Scientist: What is the target?

Colleague: Dihydrofolate reductase from Actinomycetota. The site combines hydrophobic and aromatic side chains on helices with strands and partly acidic loops. All structures here are predictions, and every effect on binding comes from calculation rather than experiment.

Scientist: The target sequence is MNVSADGYVMDAEGNFDWAEPADDVLAFWTERQRNTSLDVYGRNLYEAMRYWESPREGSSKGDLEFADAWQRTQRIVVSTTLESAVRARLVRDPSHVPDADGIVHVGGPTLAAAMIDRIQEFWTVVGPAAVGGGTPFFPAGVRLKLKLVESKRFDSGPVLLRYQRA

The starting binder, our first baseline, is MSDDDDDRLADAKAERLFEIFRRNVDRAIERRRREGRFKDNRDVASYVSRWAFFMIEPLIAAAGDDVNLELLRDGIADYRDSLAR

Predicted starting complex, target first:
Amino acid sequence: MNVSADGYVMDAEGNFDWAEPADDVLAFWTERQRNTSLDVYGRNLYEAMRYWESPREGSSKGDLEFADAWQRTQRIVVSTTLESAVRARLVRDPSHVPDADGIVHVGGPTLAAAMIDRIQEFWTVVGPAAVGGGTPFFPAGVRLKLKLVESKRFDSGPVLLRYQRA
Amino acid sequence: MSDDDDDRLADAKAERLFEIFRRNVDRAIERRRREGRFKDNRDVASYVSRWAFFMIEPLIAAAGDDVNLELLRDGIADYRDSLAR
């Protein structure tokens, strides 16, 4: 996820336009999507990410590359309320999510909290702005020890920080 | 609370999140136009999709439960299309 240098995804006024997405950062997340063996979503993220099911006419090459990668990824939706899922396996409990080889992306804050003991890595792309408050990337009260296992400076200015649990 | 009241709240949350998205992306588009950084309207529309990629998950994290995400998703798509011509 893209974050401010001081750890926020939106500022206190609900602004995020200071975090302009760059082509090299989009290409990075697209490549991670290509290498993702399994997406595991809660209902809300599942519904929103269906934005990528039908790319609009005139979409850029970058948009089409991400949409294709996303559509090819195997997907599980964890929900007690969703009746059915399109092109995804629906399970009713996080314990029914299998272990898988490769990258498994757990998306959505409620689901991530429920599966926290199974999350081994945290990937942030840190932009060159401090915003002084807002919606944090790590929720209040979360305490984790982390080991930096990769960093990358993008030519556009942001920095990837890839952490493992210590 | 009735199912109709729950649906109204979910729609209202989606409308609020869409307004947050549109407000921010409007400002970003205006800034980039002033810098001459768009080739054509398809480039503007693609920029909206780039923002959607980066911001859908944070918006959901901020929103909590019971949001009409279909309404939010479709609103973002319609906004993009309005800019593409």

What happens with N24D, S49A and D81F together?

Colleague: Binder N24 hydrogen-bonds to the target backbone at G14, F16 and D17, S49 bonds to target Y51, and D81 pairs with target R56. The modelled interface deteriorates sharply. The G14, Y51 and R56 bonds disappear, and D24 sits near the like-charged target D17. Any of these could contribute.

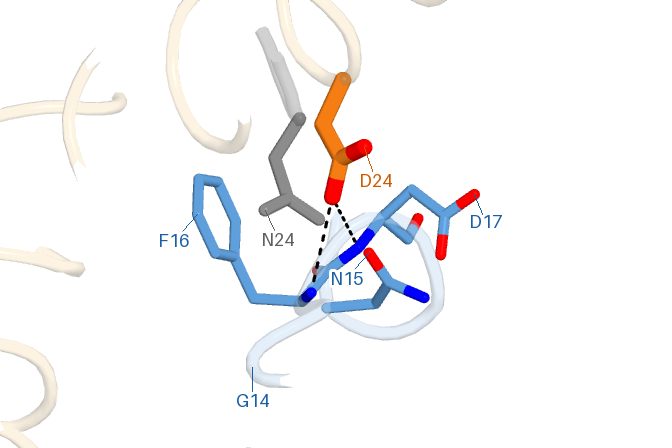
N24D beside target G14, N15, F16 and D17, with the old side chain gray, the new one orange and target residues blue. Throughout, dashed lines are the polar contacts of just the one model drawn; the text counts only contacts that most of the models share.

Scientist: And R32Q with F54P?

Colleague: R32 forms a salt bridge with target E20, while F54 packs against target N2, P21, V25, L26 and W29. Predicted affinity decreases. Q32 still hydrogen-bonds to E20, but P54 reaches only P21. Lost packing and proline's strain on a helix are plausible causes, though neither mutation is isolated.

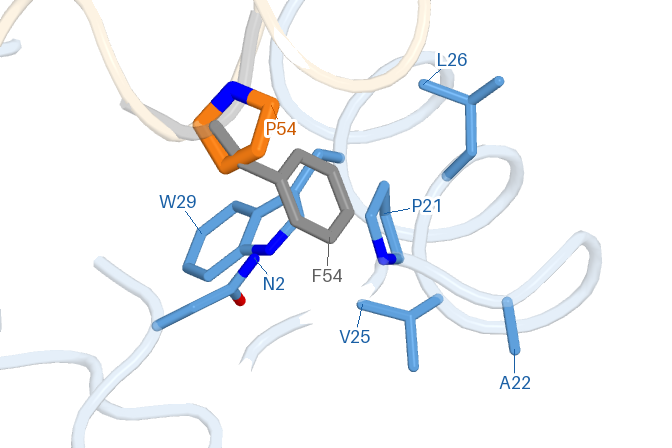
F54P with target N2, P21, V25, L26 and W29.

Scientist: What about M55W?

Colleague: M55, on the second helix, rests against target F16. The mutation is expected to hurt. Tryptophan adds target V9, W18 and A19, but binder V25 and R27 lose packing on the same loop, so the ring may crowd it.

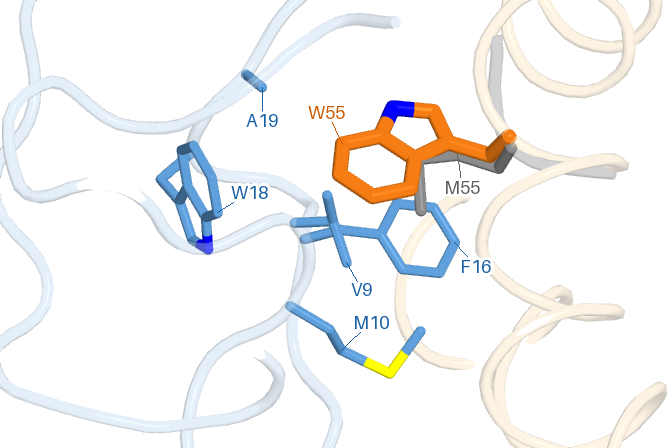
M55W with target V9, F16, W18 and A19.

Scientist: How do R37Q, Y47W and F53Y fare?

Colleague: R37 and Y47 both bond to target E20, and F53 lies against target L26, W29, W52 and F66. Predicted binding is essentially unchanged, so the baseline stays. Both new rings keep their packing partners, and the two lost bonds to E20 seem dispensable in this combination.

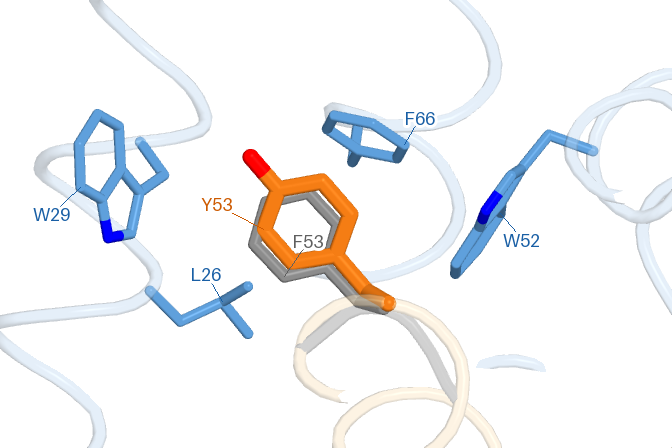
F53Y with target L26, W29, W52 and F66.

Scientist: And R80Q with D81E, on the third helix?

Colleague: Both original residues touch target R56, D81 through a salt bridge. The predicted effect is neutral. E81 makes no lasting contact, while Q80 bonds to the backbone of target E57, perhaps compensating.

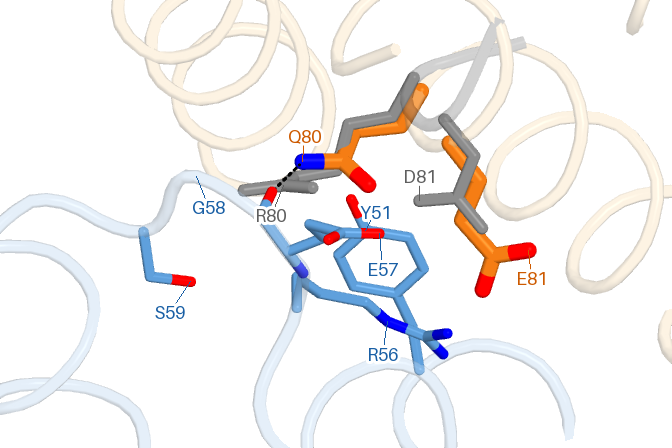
R80Q and D81E near target R56 and E57.

Scientist: What does I20M do?

Colleague: I20, on the first helix, only grazes target G14 and F16. The modelled interface improves, and this mutant becomes the baseline. Methionine packs on target M10 and G14, probably because its longer, unbranched chain reaches the loop more easily.

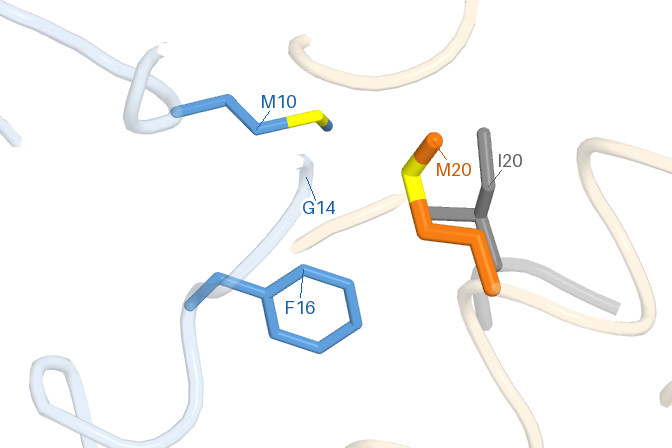
I20M with target M10, G14 and F16.

Scientist: How about S49D with L69A?

Colleague: S49 hydrogen-bonds to target Y51, and L69 touches target N44. Predicted affinity increases greatly, and both mutations are carried forward. D49 keeps the Y51 bond despite lying near acidic target D63, and A69 still touches N44. Binder I56, I60 and D65 gain contacts with target Y51, A48 and N44, respectively. The smaller alanine may let the helices settle closer, but the pair shares the credit.

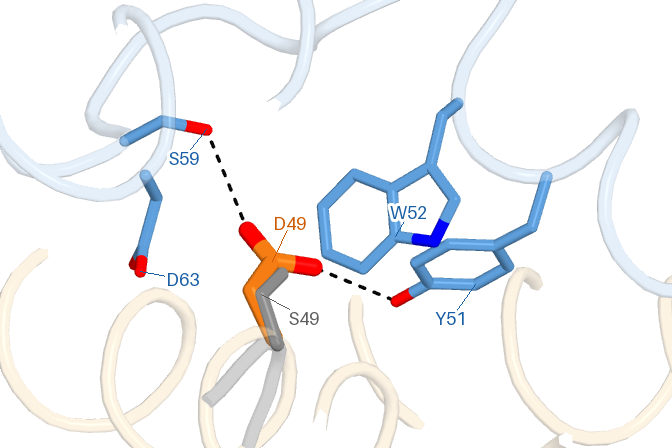
S49D with target Y51, W52 and D63.

Scientist: What about E57H?

Colleague: Binder E57 packs against target M1 and L45. Predicted affinity holds steady, and the baseline is retained. Histidine touches target L45, M49 and H105, apparently an even trade.

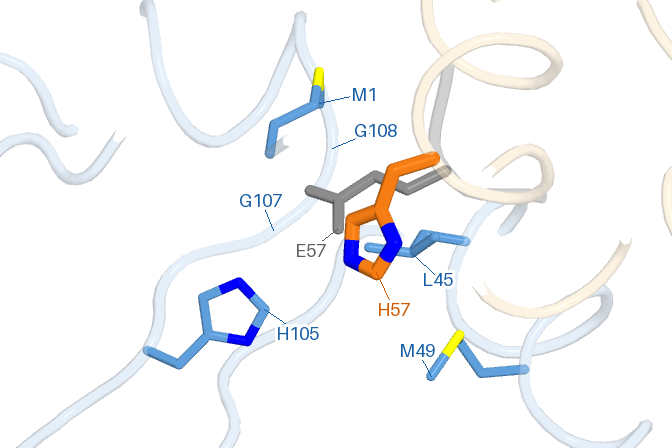
E57H with target M1, L45, M49 and H105.

Scientist: And R42Q, D49Y and R73K together?

Colleague: R42 touches target G58, D49 bonds to target Y51, and R73 forms a salt bridge with target E47. The modelled interface is about as good as before, so none is kept. Q42 bonds to the G58 backbone, and Y49 packs on target Y51, W52, R56 and D63. These gains may offset the lost bonds to Y51 and E47.

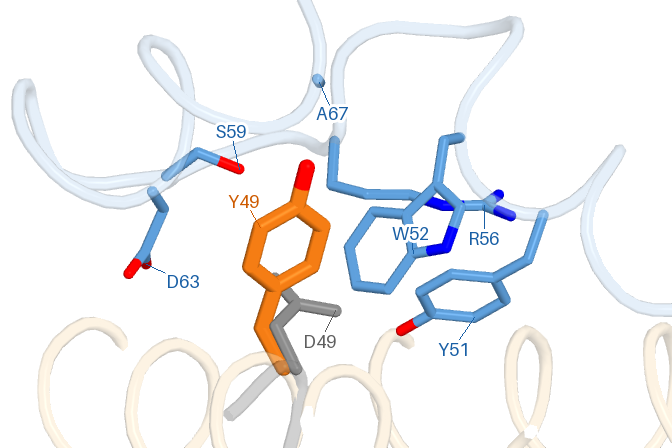
D49Y with target Y51, W52, R56 and D63.

Scientist: What comes of R50W?

Colleague: Binder R50 packs on target P21 and L26 and pairs with target D23. No real change in binding is predicted. Tryptophan packs on all three, suggesting that bulk can substitute for the salt bridge.

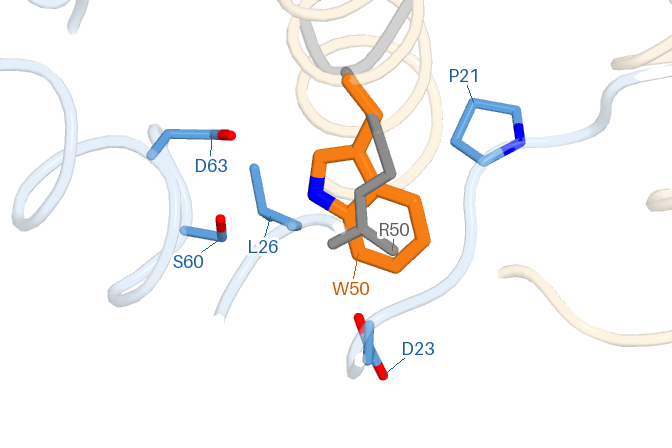
R50W with target P21, D23 and L26.

Scientist: And F53M?

Colleague: F53 occupies the hydrophobic patch of target L26, W29, W52 and F66. The mutation is predicted to improve binding and joins the baseline. Methionine keeps those partners, while binder D49 and A52 now reach target W52, and D49 pairs with target R56 in place of binder D81. A flexible chain may let its neighbours fit better than a ring does.

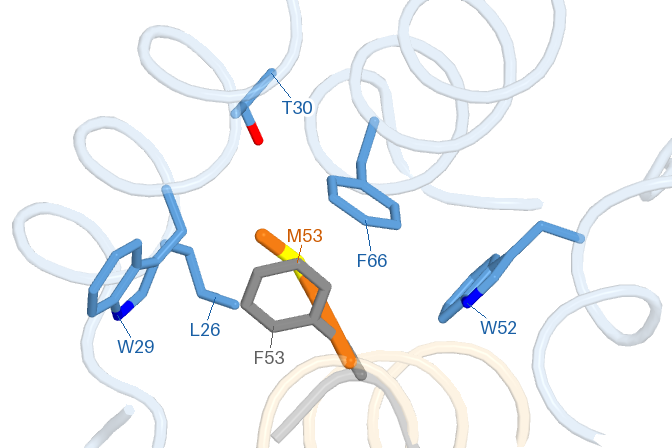
F53M with target L26, W29, W52 and F66.

Scientist: What does E70A do?

Colleague: E70 rests against target E47, which has the same charge. Predicted affinity hardly moves. Alanine scarcely reaches E47, so any relief of repulsion seems small or offset by lost contact.

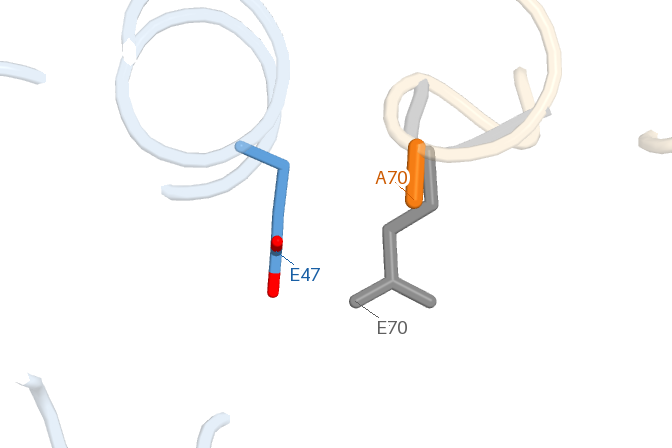
E70A beside target E47.

Scientist: And D40N?

Colleague: D40 lies in a binder loop, with no stable target contact. The predicted effect is negligible. Asparagine makes none either, consistent with a position outside the interface.

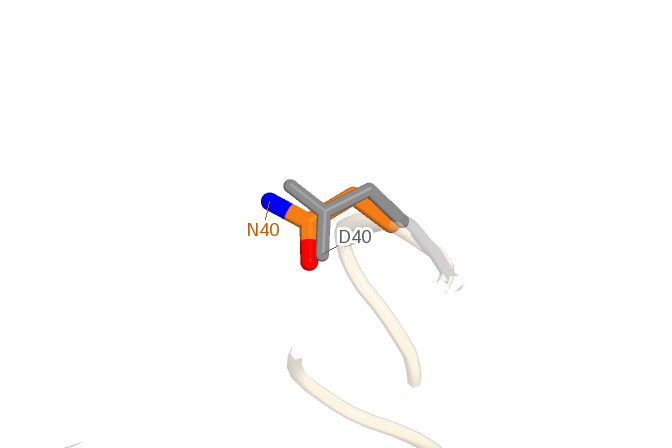
D40N, with no target residue near enough to show.

Scientist: What about M20L?

Colleague: In this baseline, M20 touches target G14. The modelled interface is much the same, and methionine stays. Leucine also touches G14 and, unlike isoleucine, has no branch next to the backbone, which may matter more than length.

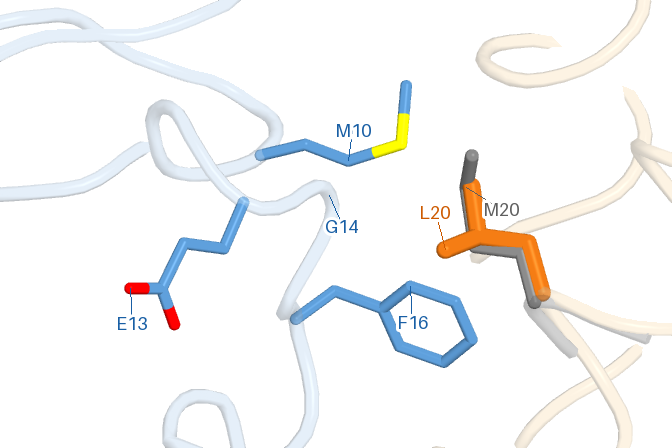
M20L with target M10, G14 and F16.

Scientist: How do R42L, A63G and E70A fare?

Colleague: R42 touches target G58, E70 touches target E47, and binder A63 has no steady partner. Together they are expected neither to help nor to hurt. L42 adds target E57, G63 stays out of contact, and A70 only brushes E47. Binder D49 loses target W52 and R56, possibly cancelling any gain.

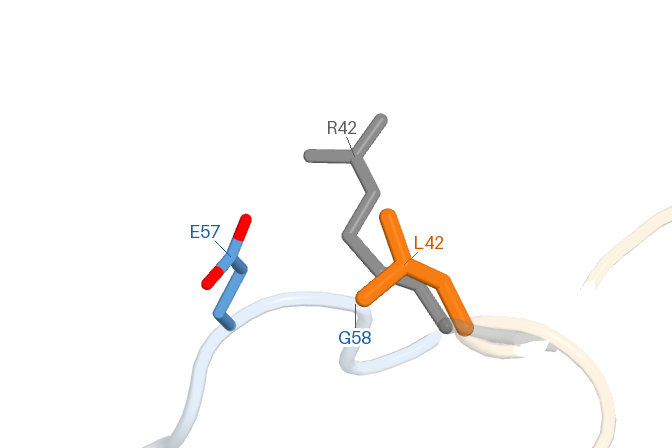
R42L with target E57 and G58.

Scientist: And E70R?

Colleague: The baseline still has E70 against target E47. Predicted binding stays level. Arginine packs there without forming a salt bridge, so charge at this position appears to matter little.

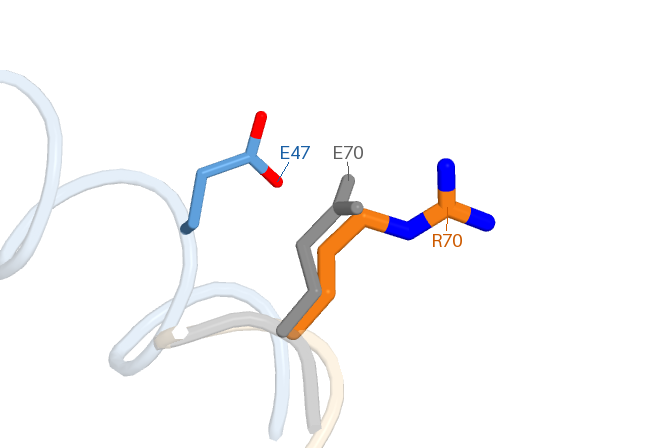
E70R beside target E47.

Scientist: What happens with A52K?

Colleague: Binder A52 nestles against target Y51 and W52. The mutation is predicted to impair binding severely. Lysine bonds to the backbone of target A48 but loses W52, and binder D49 and I56 also lose packing. A long, charged chain probably cannot fit this snug aromatic spot.

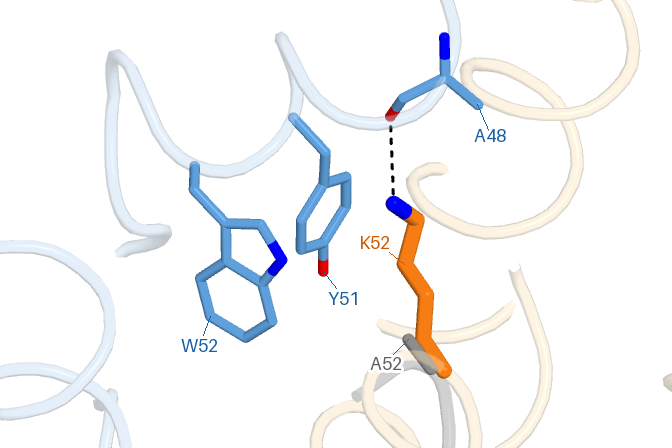
A52K with target A48, Y51 and W52.

Scientist: And D6R, I76M and A77I?

Colleague: D6 has no steady contact, while I76 and A77 pack on target Y51. The predicted effect is positive, and all three are kept. R6 remains out of contact, M76 and I77 retain Y51, and I77 adds target S54. Binder R80 gains hydrogen bonds to S54 and the backbone of target P55. A better seated third helix is a likely explanation, though no single mutation can claim it.

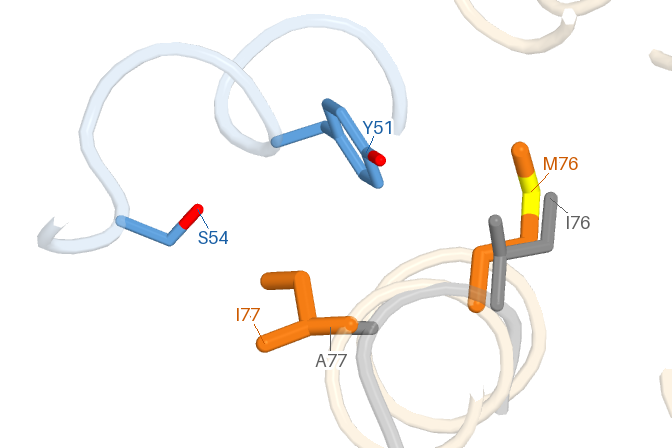
A77I and I76M with target Y51 and S54.

Scientist: Which design is best overall?

Colleague: That last mutant, which carries D6R, I20M, S49D, F53M, L69A, I76M and A77I. Its interface is modelled with confidence, and its predicted binding is far better than the starting binder's.

Its sequence is MSDDDRDRLADAKAERLFEMFRRNVDRAIERRRREGRFKDNRDVASYVDRWAMFMIEPLIAAAGDDVNAELLRDGMIDYRDSLAR

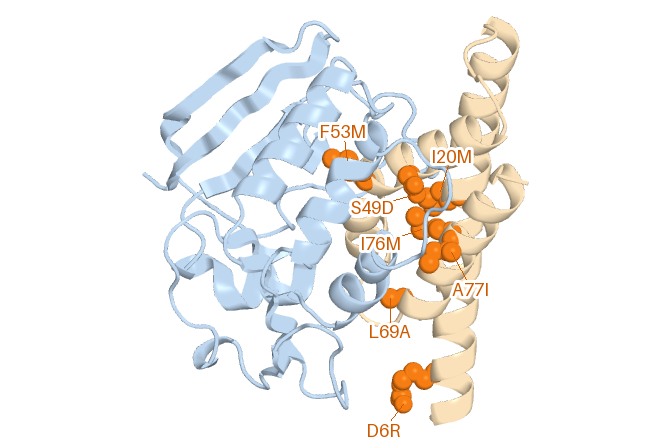
The final complex, with the target pale blue, the binder pale orange and mutated side chains as orange spheres.

Scientist: So what does this target want from a binder?

Colleague: The predictions favor a largely hydrophobic second helix. Binder W51 and M55 cover target F16, F54 lies against target P21, V25 and L26, and I56 and I60 flank target A48. Position 53 does better with methionine than phenylalanine. Around target Y51, they favor a small residue at binder 52, aspartate or possibly tyrosine at 49, and hydrophobic chains at 76 and 77. Aspartate at 49 is favored together with alanine at 69.

On the first helix, methionine or leucine suits position 20, while N24 supplies hydrogen bonds to the target backbone. Binder positions 40, 42, 50, 57 and 70 tolerate the changes tried, and individual salt bridges often look replaceable.

The predictions argue against lysine at 52 and tryptophan at 55. Less certainly, because these come in combinations, they also disfavor proline at 54, an acid at 24 beside target D17, and stripping the polar groups from 49 and 81 together.